Q: The target is LptC, the periplasmic protein of the LPS export ABC transporter: MIYDRKKPPYWAFEKGIYLEKFDSLFHTEASIKADTAYYYNKKELWKLIGNVHIQNLKGEKFDTELLYWDQNKKRVYSDQRVRIEQPDQIIYAIGFESNEQLTKYRFFKTEGIFYVDEDSVTPSDTLKTDSIK

The starting nanobody, numbered sequentially along its chain, is: QVQLVEYGGGSVQAGGYLRLSCVASGSGPIILAMGWYRQAPGKERELVASIDIFGNTDYADSVKGRFTISRDNAKNTVYLQMNSLKPEDTAVYYCAALVARYRVRDYWGQGTQVTVSS

This is the structural model for those sequences.
Amino acid sequence: MIYDRKKPPYWAFEKGIYLEKFDSLFHTEASIKADTAYYYNKKELWKLIGNVHIQNLKGEKFDTELLYWDQNKKRVYSDQRVRIEQPDQIIYAIGFESNEQLTKYRFFKTEGIFYVDEDSVTPSDTLKTDSIK
Amino acid sequence: QVQLVEYGGGSVQAGGYLRLSCVASGSGPIILAMGWYRQAPGKERELVASIDIFGNTDYADSVKGRFTISRDNAKNTVYLQMNSLKPEDTAVYYCAALVARYRVRDYWGQGTQVTVSS
Repeated sequence: MIYDRKKPPYWAFEKGIYLEKFDSLFHTEASIKADTAYYYNKKELWKLIGNVHIQNLKGEKFDTELLYWDQNKKRVYSDQRVRIEQPDQIIYAIGFESNEQLTKYRFFKTEGIFYVDEDSVTPSDTLKTDSIK
Repeated sequence: QVQLVEYGGGSVQAGGYLRLSCVASGSGPIILAMGWYRQAPGKERELVASIDIFGNTDYADSVKGRFTISRDNAKNTVYLQMNSLKPEDTAVYYCAALVARYRVRDYWGQGTQVTVSS
């Protein structure tokens, strides 16, 4: 963390950030991880950089290389490639925006959807490039 | 609302020591990082030391080896042990914290005076 000579324009987590929330049985409910994070206090804006992994309270997992969280607009967004893992599918897209809870989100350009079956008995293809649900 | 209260300032002879503490009050805050800044008359405020929620520390070059920052997570308290004090350390020392509660915000204490006489 770096803090300059005046009230800083930002707080830095140059060795990364990892935060978890547990349920009443001490299972992880939500988490956030990144290689580097900056908080710009005047803008009230987070910037997460590198191996960004987020699990929302619904258990959905978001992976990207760059993520912004704008507290004033109450939005989370990226213009980079994102992988989203849901219980029955994995979505690859370029860009997304979301509410702060990552429970209502839209993609700018969907690249593919991979369907995951609970009783998969055969190795499946890793990615489908068509099929928008 | 989170409030930061500094304790432990005062006057000391050169070569002496002081221990500052800063208590973060308020219901249910998560403190992502805390630190100490100082401002001498006619100078800009500068970082002295910081510690984050993971225990990573950073120090100004002018205080390395003399000052130690530590944190008691259970009490939401940060400490600054200041050894081998010099007249150049004379300043108002401010506690700062980055807090996650309903949203992420930084907070600042009112400051505590440290005076080191020759």

A: All structures and outcomes here come from computation, not from laboratory measurement.

Q: Is the binder mutation A33L predicted to enhance affinity, reduce it or be neutral?

A: To reduce it, so the start remains the running best. A33 in CDR1 rests against target W11, and with leucine the complex cannot be placed reliably. There may be little room beside that ring.

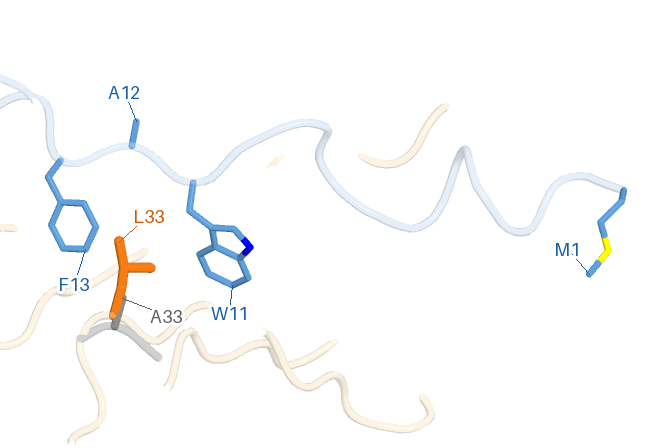
A33L near target W11 and F13, with the old side chain gray, the new one orange and target residues blue. Dashes in these pictures mark polar contacts in a single prediction; some don't hold up in repeat predictions, and the text doesn't count them.

Q: Is it true that D106E would leave binding unaffected?

A: No, predicted binding rises, and the mutation is kept. In CDR3, glutamate retains aspartate's salt bridge to target K7 and contacts with target W11 and N41, adding a hydrogen bond to W11. Its extra reach probably helps. The pose shifts, with binder Y37 meeting target K7 and binder W108 leaving target P8.

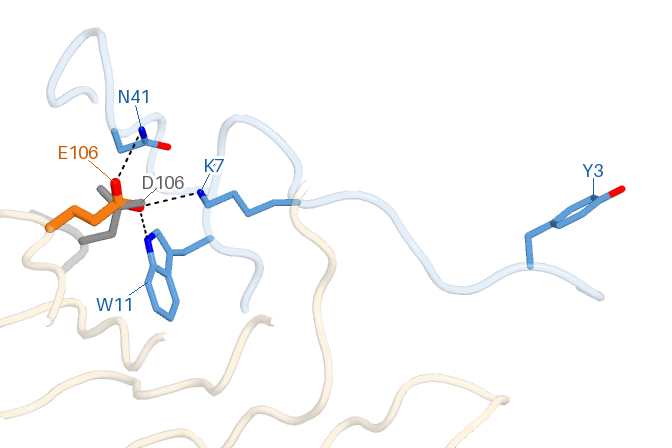
D106E with target K7, W11 and N41.

Q: Is L32V/F54V/R101L/R103Q likely to harm binding?

A: Yes, the predicted harm is large, and the set is dropped. Previously, L32 lay against target F13, L19 and W46, F54 against target I17 and Y18, and R103 paired with target E44; R101 had no stable partner. No reliable pose remains. Smaller hydrophobic side chains and the lost charge pair could both contribute.

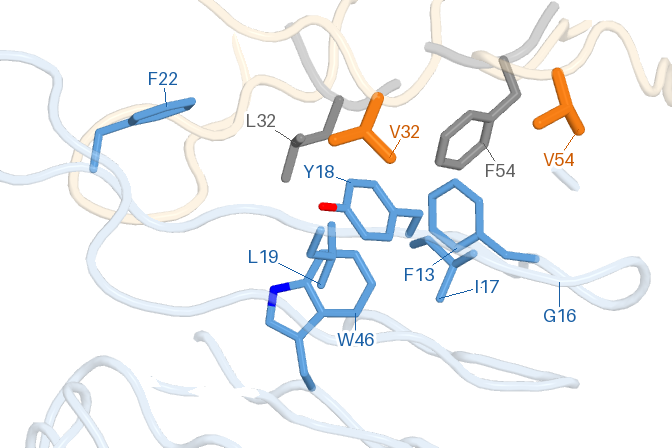
L32V and F54V among target F13, I17, Y18, L19 and W46.

Q: Is complex formation favoured or disfavoured by P29I/N56S?

A: Disfavoured in the prediction, so the running best stands. Position 29 in CDR1 has no lasting contact either way, while serine in CDR2 only grazes target K15, where N56 rested. That loss may matter, but the two mutations are not separated.

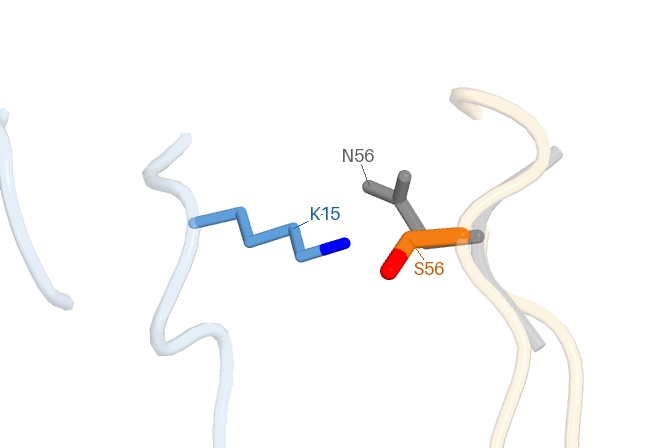
N56S beside target K15.

Q: Where does P29I/I30R/F54N/A100L stand relative to the running best?

A: Ahead in predicted binding, so all four carry forward. The pose shifts, and I29 still lacks a partner. Positions 30 and 100, previously unengaged, now brush target E20, with R30 also near target F22. N54 trades packing against target I17 and Y18 for a faint touch on G16. Such light contacts do not explain the gain.

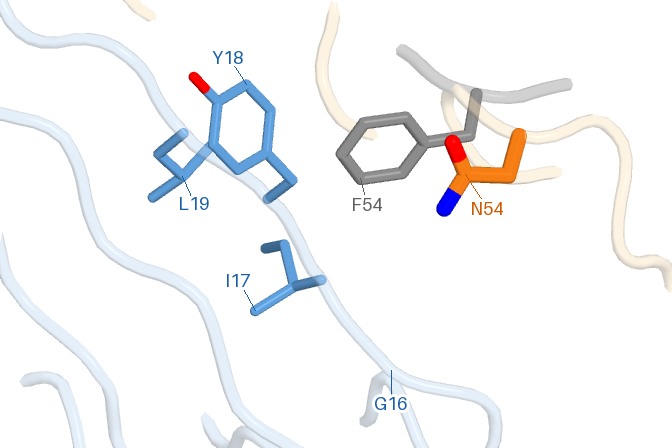
F54N near target G16, I17 and Y18.

Q: Does N56S/V104T favour binding or disfavour it?

A: Neither, the prediction suggests, and the pair is not adopted. Serine again loosens contact with target K15. T104 in CDR3 keeps valine's contacts and adds hydrogen bonds to target W46 and Q71. Binder Y102 reaches target D23, but binder R105 loses a salt bridge to target E44. Gains and losses may cancel.

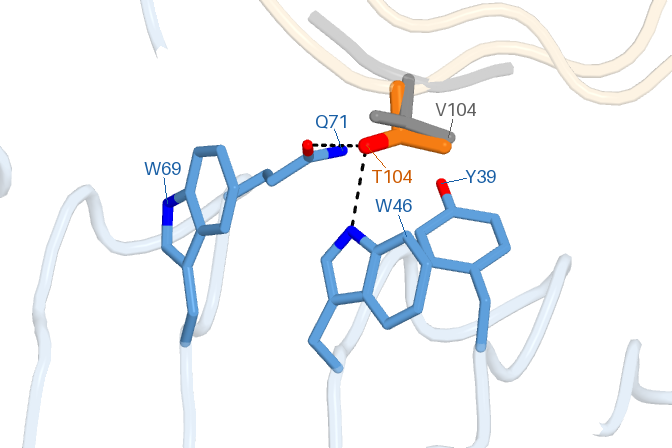
V104T with target Y39, W46 and Q71.

Q: How would you categorise N56W/A97L?

A: As strongly affinity-reducing in the model, so it is discarded. W56 lies against target K15 as asparagine did, and position 97 in CDR3 still only skims target W11. Binder R105 loses its bridge to target E44. The added bulk may disturb the loops, though the contacts hardly explain so large a fall.

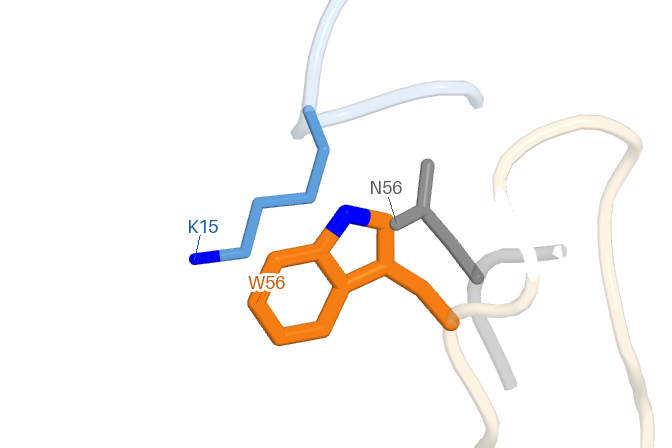
N56W beside target K15.

Q: Would G28F/R101S leave binding unchanged?

A: No, binding is expected to rise, making this the running best. Neither old residue held a contact; now S101 sits against target F26 and F28 grazes it. Binder I29 settles onto target F22 and F26, and binder R30 forms a salt bridge with target E20. Together, the mutations seem to bring the earlier CDR1 changes into play.

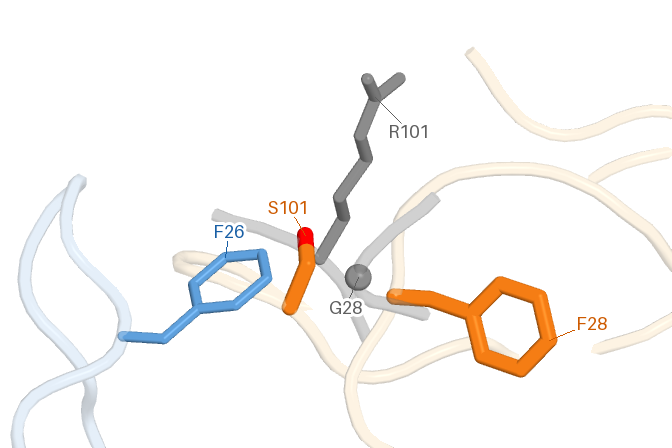
G28F and R101S around target F26.

Q: Is A33F/N56Y likely to be harmful?

A: Yes, severely so in the prediction, and both are dropped. A33 was touching target W11 and F13, and N56 target K15; now no dependable pose emerges. As with A33L, crowding at 33 is plausible, although the tyrosine may contribute.

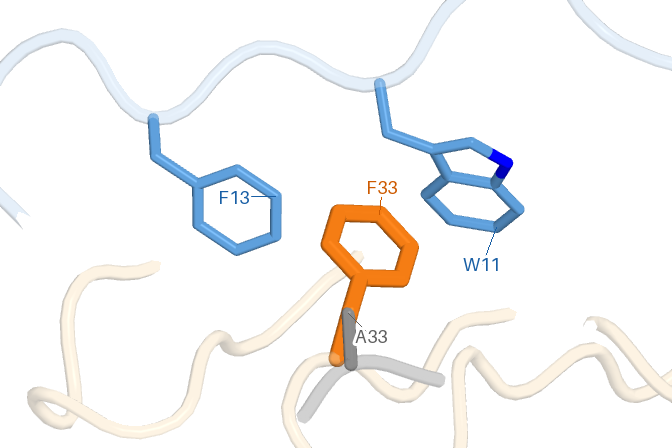
A33F with target W11 and F13.

Q: Does I29V/A97Y/Y102L/E106Y make complex formation more or less favourable?

A: Much less, as modelled, so the running best stays. V29 keeps isoleucine's partners, and 97 still only skims target W11. L102 swaps a backbone hydrogen bond with target K21 for packing against target S24 and F26. Uncharged Y106 loses the salt bridge to target K7 and both hydrogen bonds, a plausible cost. Binder L32, Y37 and E44 also lose contacts.

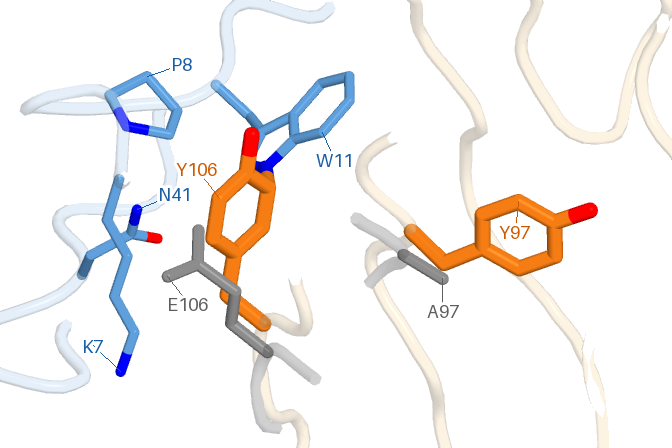
E106Y and A97Y with target K7, W11 and N41.

Q: How does F28G/I31V/D52N/D58N compare with the running best?

A: It falls far behind in predicted binding and is rejected. Contacts at 28, 31 and 52 change little, but neutral N58 in CDR2 loses aspartate's salt bridge to target R5. Binder L47 loses its backbone bond to that arginine, and binder I29 leaves target F22 and F26. Either patch could account for the fall.

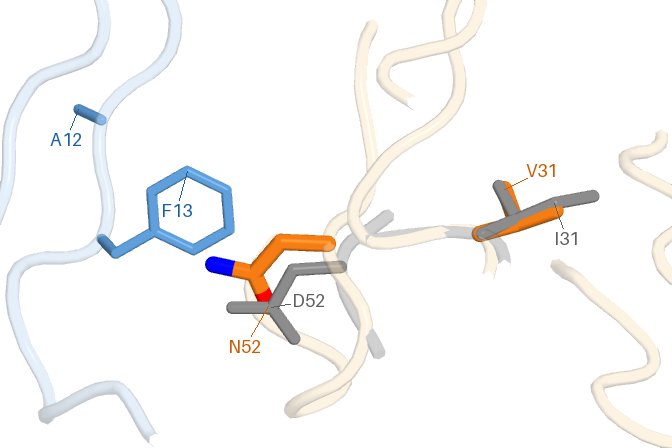
D52N and I31V with target A12 and F13.

Q: Does L100Y/V104T favour binding or work against it?

A: It is predicted to work against it, and is not kept. Y100 retains leucine's contact with target F22, reaches target W69 and hydrogen-bonds to the target backbone at E20 and K21. T104 adds a bond to target W46. Yet binder S101, Y102 and R105 each lose a contact, so local gains may come at the expense of the rest of CDR3.

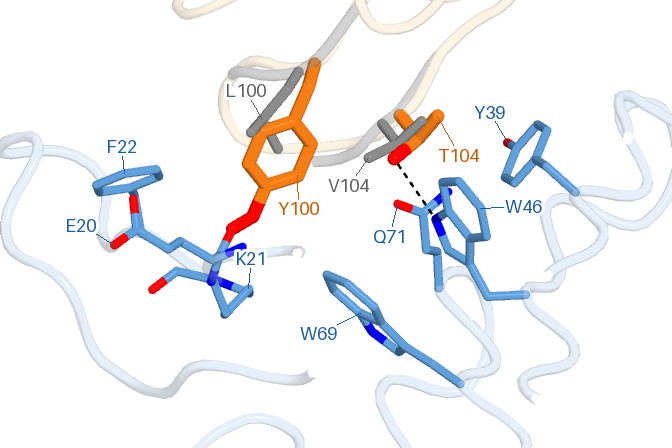
L100Y and V104T among target E20, K21, F22 and W46.

Q: Is L32T/D58Y/L98F/V104Y affinity-enhancing, reducing or neutral?

A: Sharply reducing, by prediction, so nothing carries forward. Polar T32 gives up leucine's hydrophobic cluster, only grazing target F13, and Y58 loses the bridge to target R5. F98 keeps leucine's partners, while Y104 extends to target L19 and W69. Binder framework residues Y37, E44 and R45 lose their hold on target K6 and K7. No single mutation can be blamed.

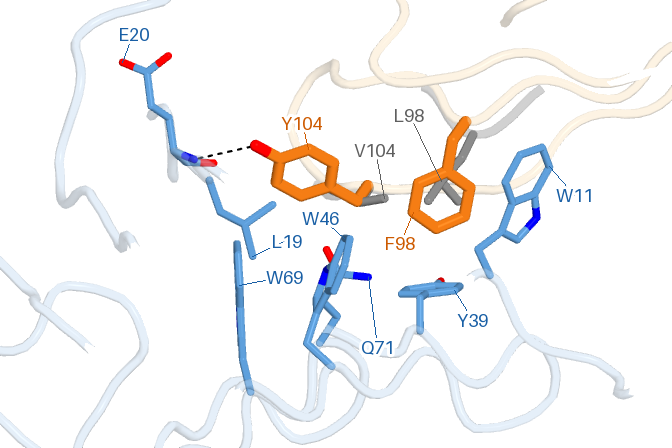
L98F and V104Y among target W11, L19, Y39, W46 and W69.

Q: Is it true that F28L would make no difference to binding?

A: No, computed binding drops, so F28 stays. Leucine contacts target F26 more fully, but binder I29 loses target F22 and F26, and binder R45 its backbone bond to target K7. I29 also disengages in the trial containing F28G, suggesting that phenylalanine helps position its neighbour.

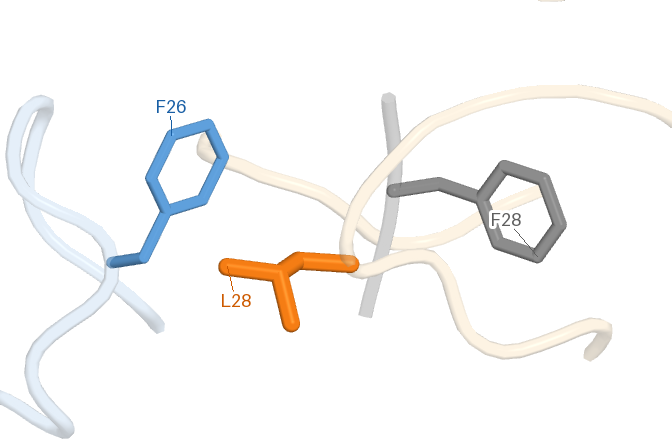
F28L beside target F26, with the old binder laid onto the new pose.

Q: Is N54L/L100M likely to hurt binding?

A: No, it is predicted to be neutral, and the running best stands. Position 54 still touches the target only lightly. Methionine keeps target F22 and adds target L19 and E20, while binder L47 loses its backbone bond to target R5. Touching more residues need not help.

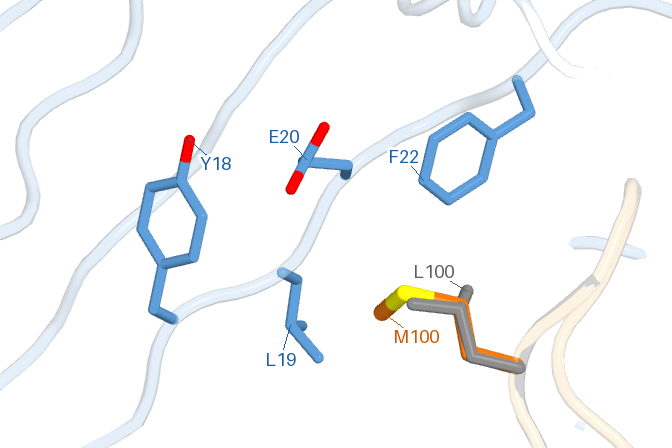
L100M with target L19, E20 and F22.

Q: Which design is best overall?

A: The one carrying G28F/P29I/I30R/F54N/A100L/R101S/D106E, predicted to bind far better than the start, with a confidently modelled interface: QVQLVEYGGGSVQAGGYLRLSCVASGSFIRILAMGWYRQAPGKERELVASIDINGNTDYADSVKGRFTISRDNAKNTVYLQMNSLKPEDTAVYYCAALVLSYRVREYWGQGTQVTVSS

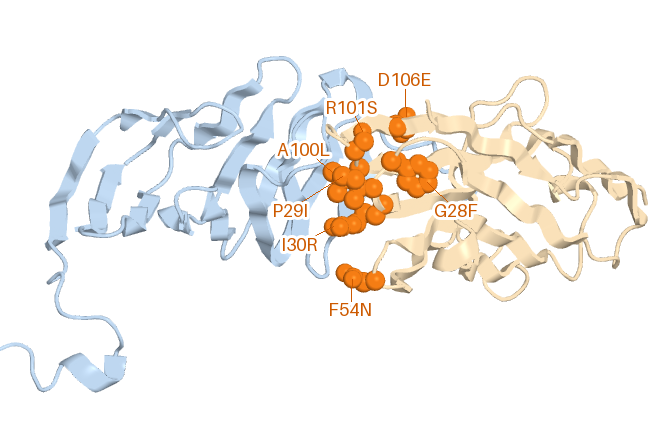
The final complex, with the target pale blue, the binder pale orange and side chains that differ from the start as orange spheres.

Q: What does this target want from a binder?

A: The predictions favour aliphatic side chains at binder 32, 98 and 104 against the target's aromatic surface of W11, F13, Y39 and W46, with a small alanine at binder 33. Binder I29, L100 and S101 cover the target's F22 and F26 patch, apparently helped by binder F28.

They also favour complementary charges: binder E106, E44 and D58 meet target K7, K6 and R5 respectively, binder R30 meets target E20, and binder R103 and R105 meet target E44. Of these, only glutamate's advantage over aspartate at 106 is isolated.

They argue against enlarging binder A33 or replacing F28. Less certainly, since these mutations come in groups, they disfavour bulk at 97, shrinking L32 and removing salt-bridging charges.